Antibody Fv variants against a GIY-YIG domain-containing protein

A glutamine on a short loop between two helices lay at the center of the binding site, within reach of two of the antibody's heavy-chain loops. It belonged to the target, a GIY-YIG domain-containing protein from Gammaproteobacteria. All structures and binding outcomes here were computed, and none was measured.

Target sequence: MTEPVIWQLYMVQTAAGALYTGITLDVIRRFRQHQQGTGAKALRGKGPLSLQYSSVVGSRAAASRLEYQVKQLTRGKKLQIIASQPASLADWLTQNG

Starting Fv: VH: QVQLQESGPGLVKPSETLSLTCTVSGFSVSDHHLHWVRQAPGKGLEWLGVIIPSGYTAYNTPFTSRLTISVDTSKNQFSLKLSSVTAADTAVYYCARMDPKVLDHWGQGTLVTVSS VL: EIVLTQSPDFQSVTPKEKVTITCRASQSTSTALHWYQQKPDQSPKLLIKHATTLDSGIPSRFSGSGSGTDFTLTINSLEAEDAATYYCQQNEDEPKTFGQGTKLEIK

Here is the predicted structure of the unmutated complex.
């Protein structure tokens, strides 16, 4: 029996307050890579980093669509997501996007 | 251990500003989402608002013009100010922590009565 | 705003019986639905998080089920200490909202 492959979406804040959005199969591992400087180039040297949001999405295609949507949002809307901490970001964006 | 404790005046006159402080221990106000919730006597729970580490605030719709939530990192406290109070604002006020998506720890609550 | 409607508002129950409390959301909350117990003159206490997960230290006679819009809190073999008011609460969207409460009394 195999485990389902479930993609996650997450947001990281840099020391300067910038917000970075990504998708991954394992948020804890990916965030650790960013902290260690072995993750995204945009986050290197930007520490300390803080994980601000994460949620389960599902398929890679669904996660990629959500990632694109989130990256198009204003900073204010991203902060609204972080403050709300929705369990389903897709549902949240349908109601608030 | 994680603890939250509300403090402030128990009696406030109508039209004045209700002001409360939540003092926390066992965690930093700069690391968590911090909420205020109230409960009128004999009634249910009503969410007031949240402040998050970035300083962003969100308030329940009826309170957007009257409510301010703020943080004092140096004292490890956060506070609530509710202006232009009426008798309808008489309630027990709770502060609470969210971690990460659940209000997991609450203060014991403080009754504020709005009366002449 | 997501309105949460609990049923029943009040129930008088016998010890050892099974109690079921329902919570219906006006819009999907996914799994961001939580249950709290509040005893007189006390602050709310978290029982069930994420619809189905018992919080640490909560007796196994409590269980939660559901997702989306329909949720249930079950107390299997009620104890006298379970007399309290129970609230469902959603964290899916702002404003965060609570159900109106279900008061349980012991016969």
């Amino acid at each position: 029996m195999t485990e389902p492959v479930i993609w996650q979406l997450y947001m990281v804040q840099t020391a300067a307050g910038a917000l970075y959005t990504g998708i991954t199969l394992d948020v804890i591992r990916r965030f650790r890579q960013h902290q260690q400087g072995t993750g995204a180039k945009a986050l290197r040297g930007k520490g300390p980093l803080s994980l601000q949001y994460s949620s389960v999405v599902g398929s890679r295609a669904a996660a990629s669509r959500l990632e694109y949507q989130v990256k198009q949002l204003t900073r204010g809307k991203k902060l609204q997501i972080i403050a709300s901490q929705p369990a389903s970001l897709a549902d949240w964006l349908t109601q608030n996007g | 251990q994680v603890q939250l404790q509300e403090s402030g005046p128990g009696l406030v006159k109508p039209s004045e500003t209700l002001s409360l402080t939540c003092t926390v221990s066992g965690f930093s106000v700069s690391d968590h989402h911090l909420h205020w919730v109230r409960q009128a006597p004999g009634k249910g729970l009503e969410w007031l608002g949240v402040i998050i580490p970035s300083g962003y605030t969100a308030y329940n719709t009826p309170f957007t013009s009257r409510l301010t939530i703020s943080v004092d990192t140096s004292k490890n406290q956060f506070s609530l100010k509710l202006s232009s109070v009426t008798a309808a604002d008489t309630a027990v006020y709770y502060c609470a922590r969210m971690d990460p998506k659940v209000l997991d720890h609450w203060g014991q609550g403080t009754l504020v009565t709005v009366s002449s | 705003e997501i309105v949460l409607t609990q049923s029943p508002d009040f129930q008088s129950v016998t010890p050892k019986e099974k109690v079921t409390i329902t919570c219906r959301a006006s819009q999907s909350t996914s799994t961001a639905l939580h249950w709290y117990q509040q005893k007189p003159d006390q602050s709310p206490k978290l029982l069930i998080k994420h619809a189905t997960t018992l919080d640490s230290g909560i007796p196994s006679r409590f269980s939660g089920s559901g997702s989306g819009t329909d949720f249930t809190l079950t107390i299997n073999s009620l104890e006298a200490e379970d007399a309290a008011t129970y609230y469902c609460q959603q964290n899916e969207d702002e404003p965060k909202t609570f159900g109106q409460g279900t008061k349980l009394e012991i016969k």

Antibody residues carry H: for the heavy chain or L: for the light chain, and target residues have no prefix. Numbering is sequential along each chain and follows no antibody scheme. Each mutation was made on the template, the best design at that point, and compared with it.

Trial 1. L:S30L was computed to be unfavorable and was dropped. The CDR-L1 serine had only grazed A87 and S88. Leucine rested against S88, but the hydrogen bond from L:Q27 to Q95 disappeared, a loss that may have outweighed the added packing.

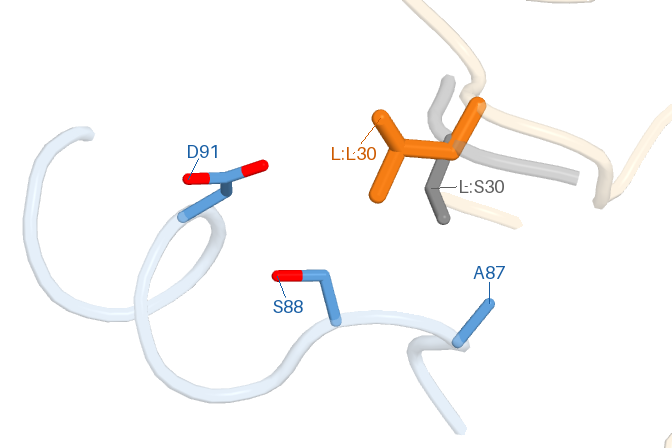
L:S30L beside A87, S88 and D91, with the old side chain in gray, the new one in orange and target residues in blue. Dashes in these pictures mark polar contacts in a single prediction; some don't hold up in repeat predictions, and the text doesn't count them.

Trial 2. With L:E92F, predicted binding was far weaker, and the template stood. This CDR-L3 glutamate had lain against P86 and hydrogen-bonded to the backbone of A87 and S88, close to the like charge of D91. The phenylalanine variant could not be placed reliably on the target, so there were no new contacts to explain the result.

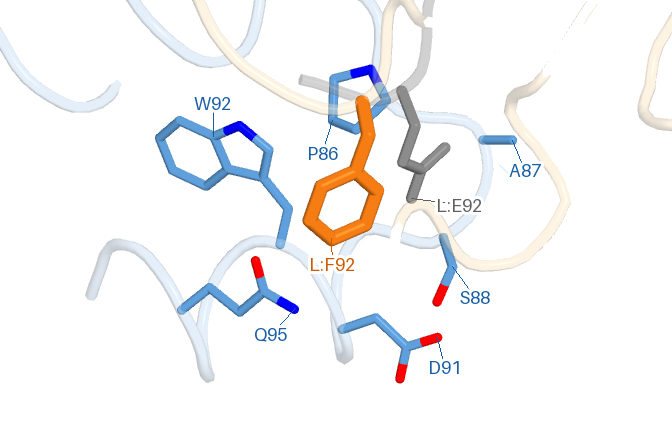
L:E92F with P86, A87, S88, D91, W92 and Q95.

Trial 3. L:E94L was computed to be favorable and entered the template. Both side chains at this CDR-L3 position sat against A83 and S84, while nearby L:K96 lost its packing with S84. Leucine probably suited the small methyl group of A83 better, covering the helix end without the cost of partly burying a charge.

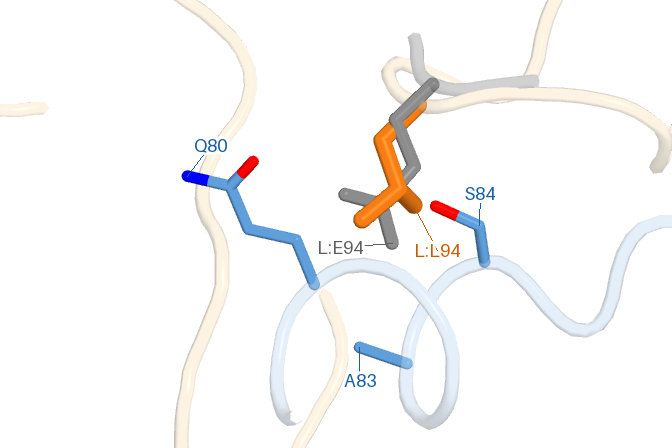
L:E94L alongside Q80, A83 and S84.

Trial 4. H:I52E made predicted binding much weaker and was discarded. The CDR-H2 isoleucine had covered I82 and A83, whereas the glutamate variant yielded no dependable binding geometry. A carboxylate would plausibly fare badly on this nonpolar patch, where neither side chain could replace the water it gave up.

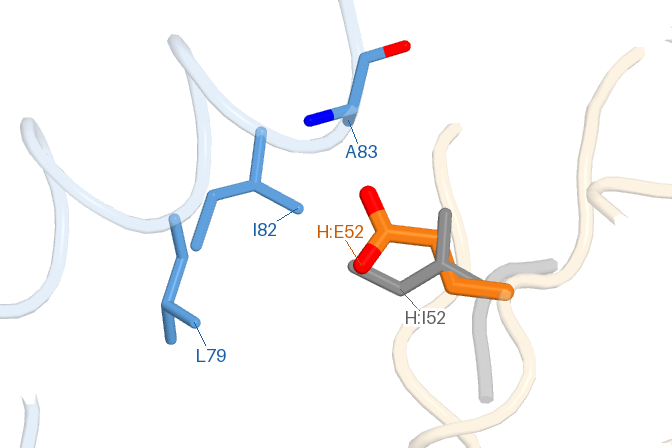
H:I52E with L79, I82 and A83.

Trial 5. Predicted binding was stronger with H:H33N, which was carried forward. In CDR-H1, histidine had leaned on I82, A83 and Q85; asparagine instead formed a hydrogen bond to the I82 backbone. Packing was gained between H:M98 and Q85, H:K101 and P86, and L:K96 and S84, although L:E92 lost its bond to the S88 backbone. The smaller amide may have satisfied an exposed carbonyl near the helix end while letting neighboring loops settle closer.

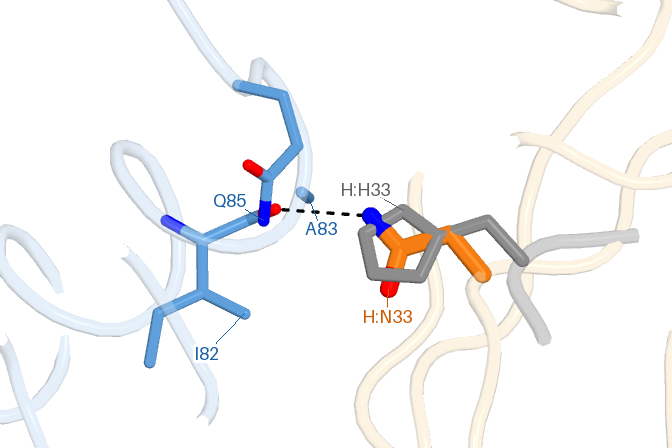
H:H33N next to I82, A83 and Q85.

Trial 6. H:Y56I was computed to be strongly unfavorable, so the CDR-H2 tyrosine stayed. It had spanned L79 and A83, one helical turn apart, while isoleucine reached only L79. The shorter, branched side chain apparently could not cover the helix face as the ring had.

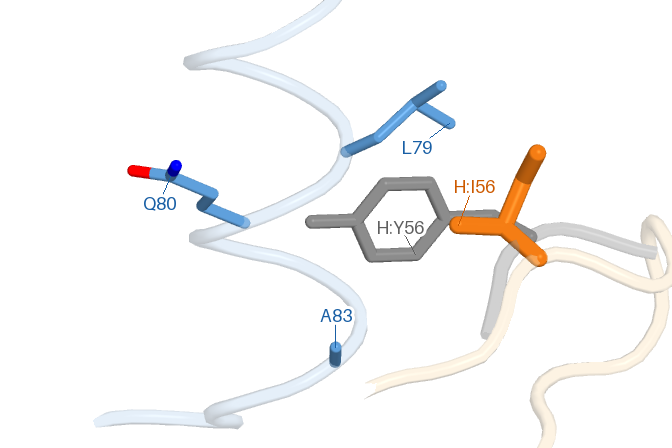
H:Y56I with L79, Q80 and A83.

Trial 7. H:P100G left predicted binding about the same and was not kept. The CDR-H3 proline had just brushed Q85, and glycine made no lasting contact. H:K101 also lost a hydrogen bond to the P86 backbone, at little apparent cost.

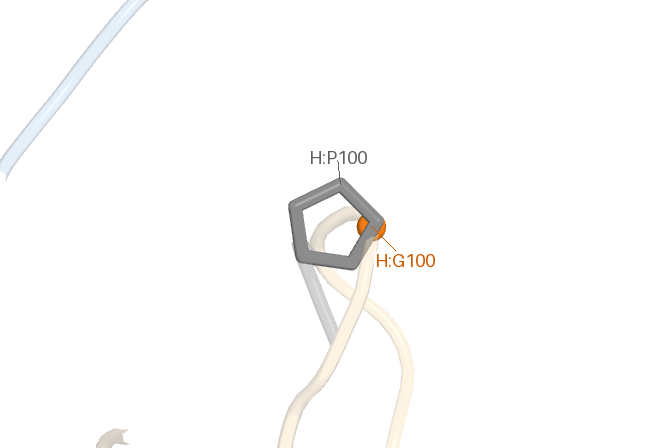
H:P100G, with no target residue near enough to be drawn.

Trial 8. L:T31M was computed to be roughly neutral, leaving the template unchanged. Threonine in CDR-L1 had made only glancing contact with A87, and the longer methionine found no steady partner. The position seemed too peripheral for the extra length to help.

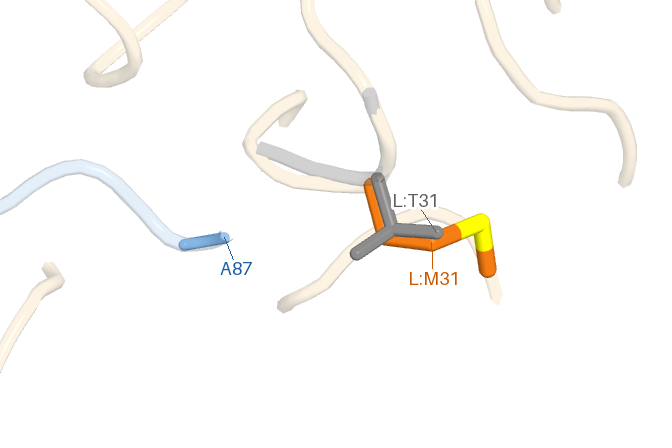
L:T31M near A87.

Trial 9. For L:N91F, predicted binding was weaker, and asparagine was retained. Both residues at this CDR-L3 position only skimmed S84, Q85 and P86, and a backbone hydrogen bond appeared between L:E92 and S84. These contacts did not explain the decline.

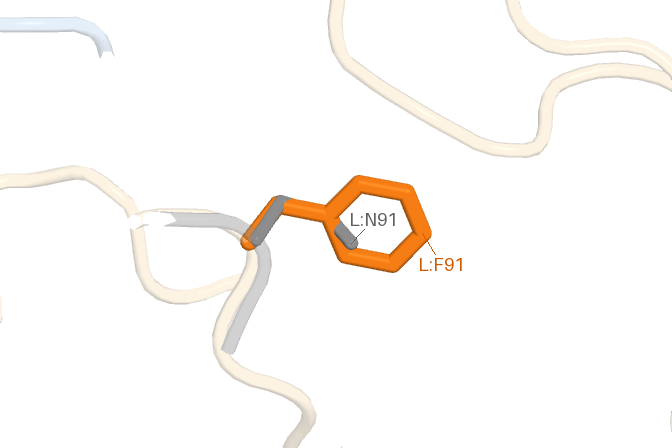
Close-up of L:N91F, with no target residue in drawing range.

Trial 10. L:E92F, repeated on the template carrying H:H33N + L:E94L, left predicted binding essentially unchanged and was not adopted. Glutamate's contact with P86 and its bond to the A87 backbone gave way to ring packing against D91, W92 and Q95. L:S30 gained a hydrogen bond to D91, and H:K101 traded its P86 backbone bond for packing with A87. Gains and losses may have balanced. The contrast with trial 2 pointed to a dependence on background, though neither intervening mutation could be singled out.

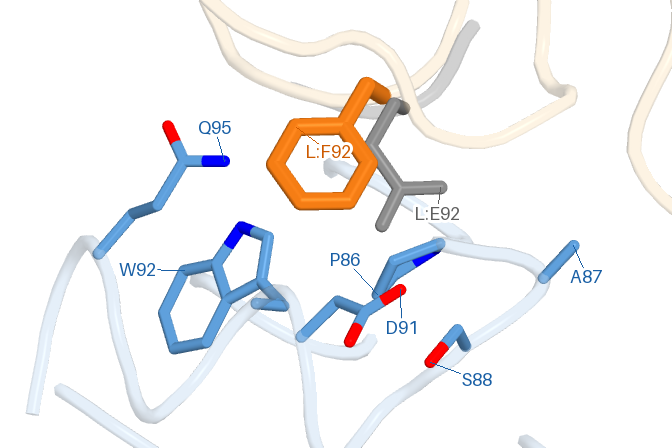
L:E92F beside P86, A87, S88, D91, W92 and Q95.

Trial 11. H:N33D was computed to be highly unfavorable and was set aside. The hydrogen bond to the I82 backbone vanished, leaving aspartate in marginal contact with I82, A83 and Q85. The two side chains are almost the same size, so the likely cause was chemical: an amide can donate a hydrogen bond to a backbone carbonyl, and a carboxylate cannot.

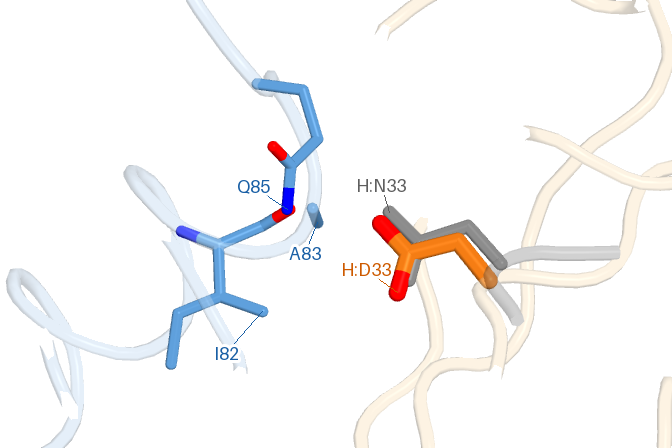
H:N33D with I82, A83 and Q85.

Trial 12. Predicted binding hardly moved with H:M98T, and methionine remained in CDR-H3. It had rested on Q85, whereas threonine had no consistent target contact. H:K101 stopped packing against P86, and L:E92 recovered its bond to the S88 backbone. The methionine contact appeared either minor or readily offset.

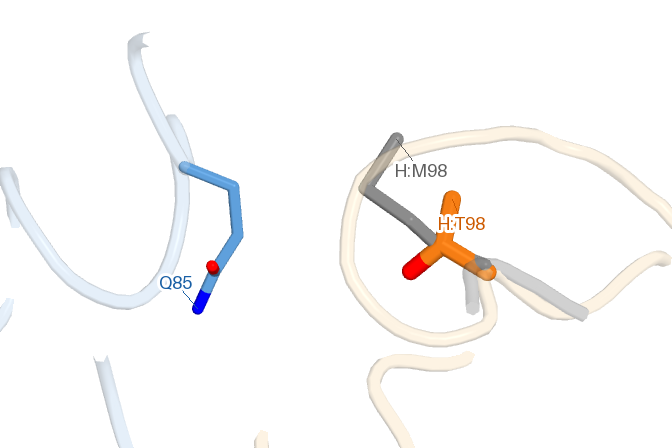
H:M98T beside Q85.

Trial 13. L:D93N was computed to make little difference and was not carried forward. The CDR-L3 aspartate had hydrogen-bonded to W92 and N96 while lying against W92. Asparagine kept both bonds and added one to Q95, but lost the packing. L:E92 regained its S88 backbone bond and again lay near the like-charged D91. Hydrogen bonding at L:93 evidently did not require a charge.

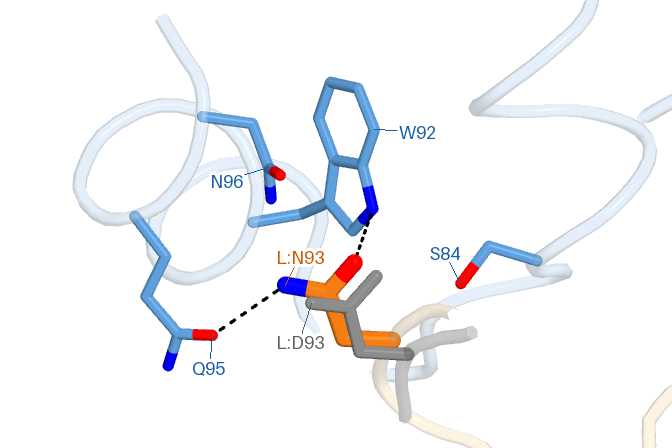
L:D93N with S84, W92, Q95 and N96.

Trial 14. H:P100S produced no clear change in predicted binding, so proline stayed. Its faint contact with Q85 was lost, and serine made no stable one in return. H:K101 gained packing with A87 but gave up its P86 backbone bond. Together with the glycine result, this suggested a tolerant position.

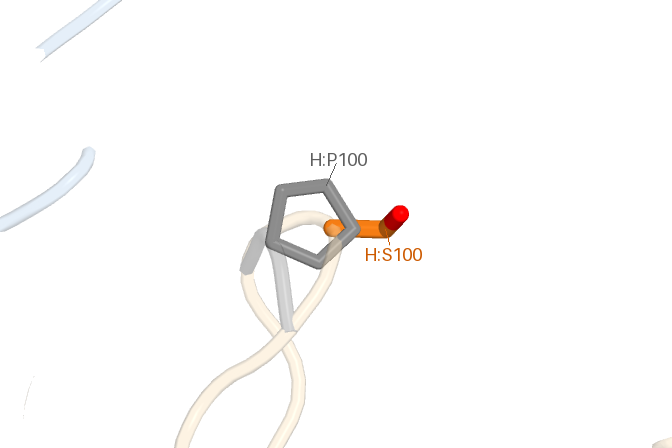
H:P100S, with no target residue close enough to appear.

Trial 15. L:E92Q gave stronger predicted binding and joined the template. Glutamine preserved the contact with P86 and the A87 backbone bond and added a bond to the S88 backbone, while L:K96 lost its packing with S84. The S88 bond had also returned in trials 12 and 13 without a net gain, so it was probably only part of the reason. Glutamine may have helped by removing a negative charge in the neighborhood of D91 while, unlike phenylalanine, still hydrogen-bonding to the loop.

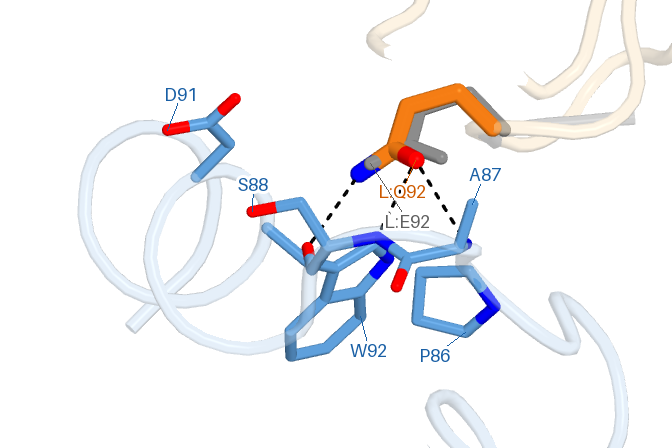
L:E92Q with P86, A87, S88, D91 and W92.

The best design of the series was H:H33N + L:E92Q + L:E94L. Its predicted binding was far stronger than that of the starting Fv, and its interface was modelled with confidence.

Final Fv: VH: QVQLQESGPGLVKPSETLSLTCTVSGFSVSDHNLHWVRQAPGKGLEWLGVIIPSGYTAYNTPFTSRLTISVDTSKNQFSLKLSSVTAADTAVYYCARMDPKVLDHWGQGTLVTVSS VL: EIVLTQSPDFQSVTPKEKVTITCRASQSTSTALHWYQQKPDQSPKLLIKHATTLDSGIPSRFSGSGSGTDFTLTINSLEAEDAATYYCQQNQDLPKTFGQGTKLEIK

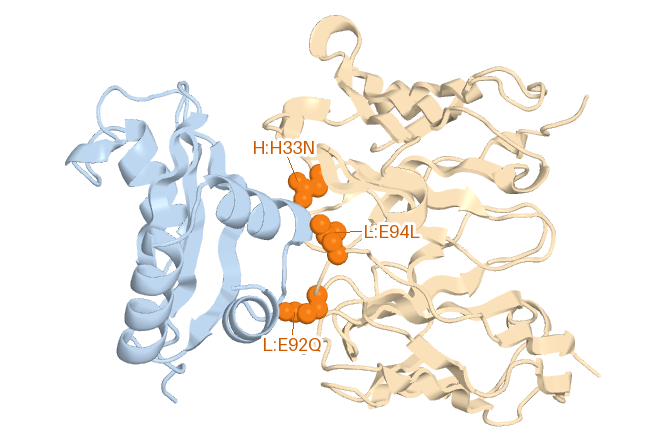
The whole final complex, with the target in pale blue, the Fv in pale orange and the side chains of H:H33N + L:E92Q + L:E94L as orange spheres.

On the target helix from L79 to S84, the predictions favored nonpolar cover: isoleucine at H:52 over I82 and A83, a broad tyrosine ring at H:56, and leucine at L:94. Along the exposed backbone they favored neutral amides, with asparagine at H:33 bonding to I82 and glutamine at L:92 bonding to A87 and S88. Either aspartate or asparagine served at L:93, opposite W92 and N96. In the final model, H:K101 engaged the central Q85 and the backbone of S54 and P86, L:K96 bonded to the S84 backbone, and H:P53 lay against Q52, but those positions were never varied. The substitutions tried at H:98, H:100 and L:31 mattered little. The predictions argued against acidic side chains at H:33, H:52, L:92 and L:94, against exchanging the H:56 ring for a shorter branched residue, and against bulky nonpolar residues at L:30 and L:91. Phenylalanine at L:92 was at best neutral.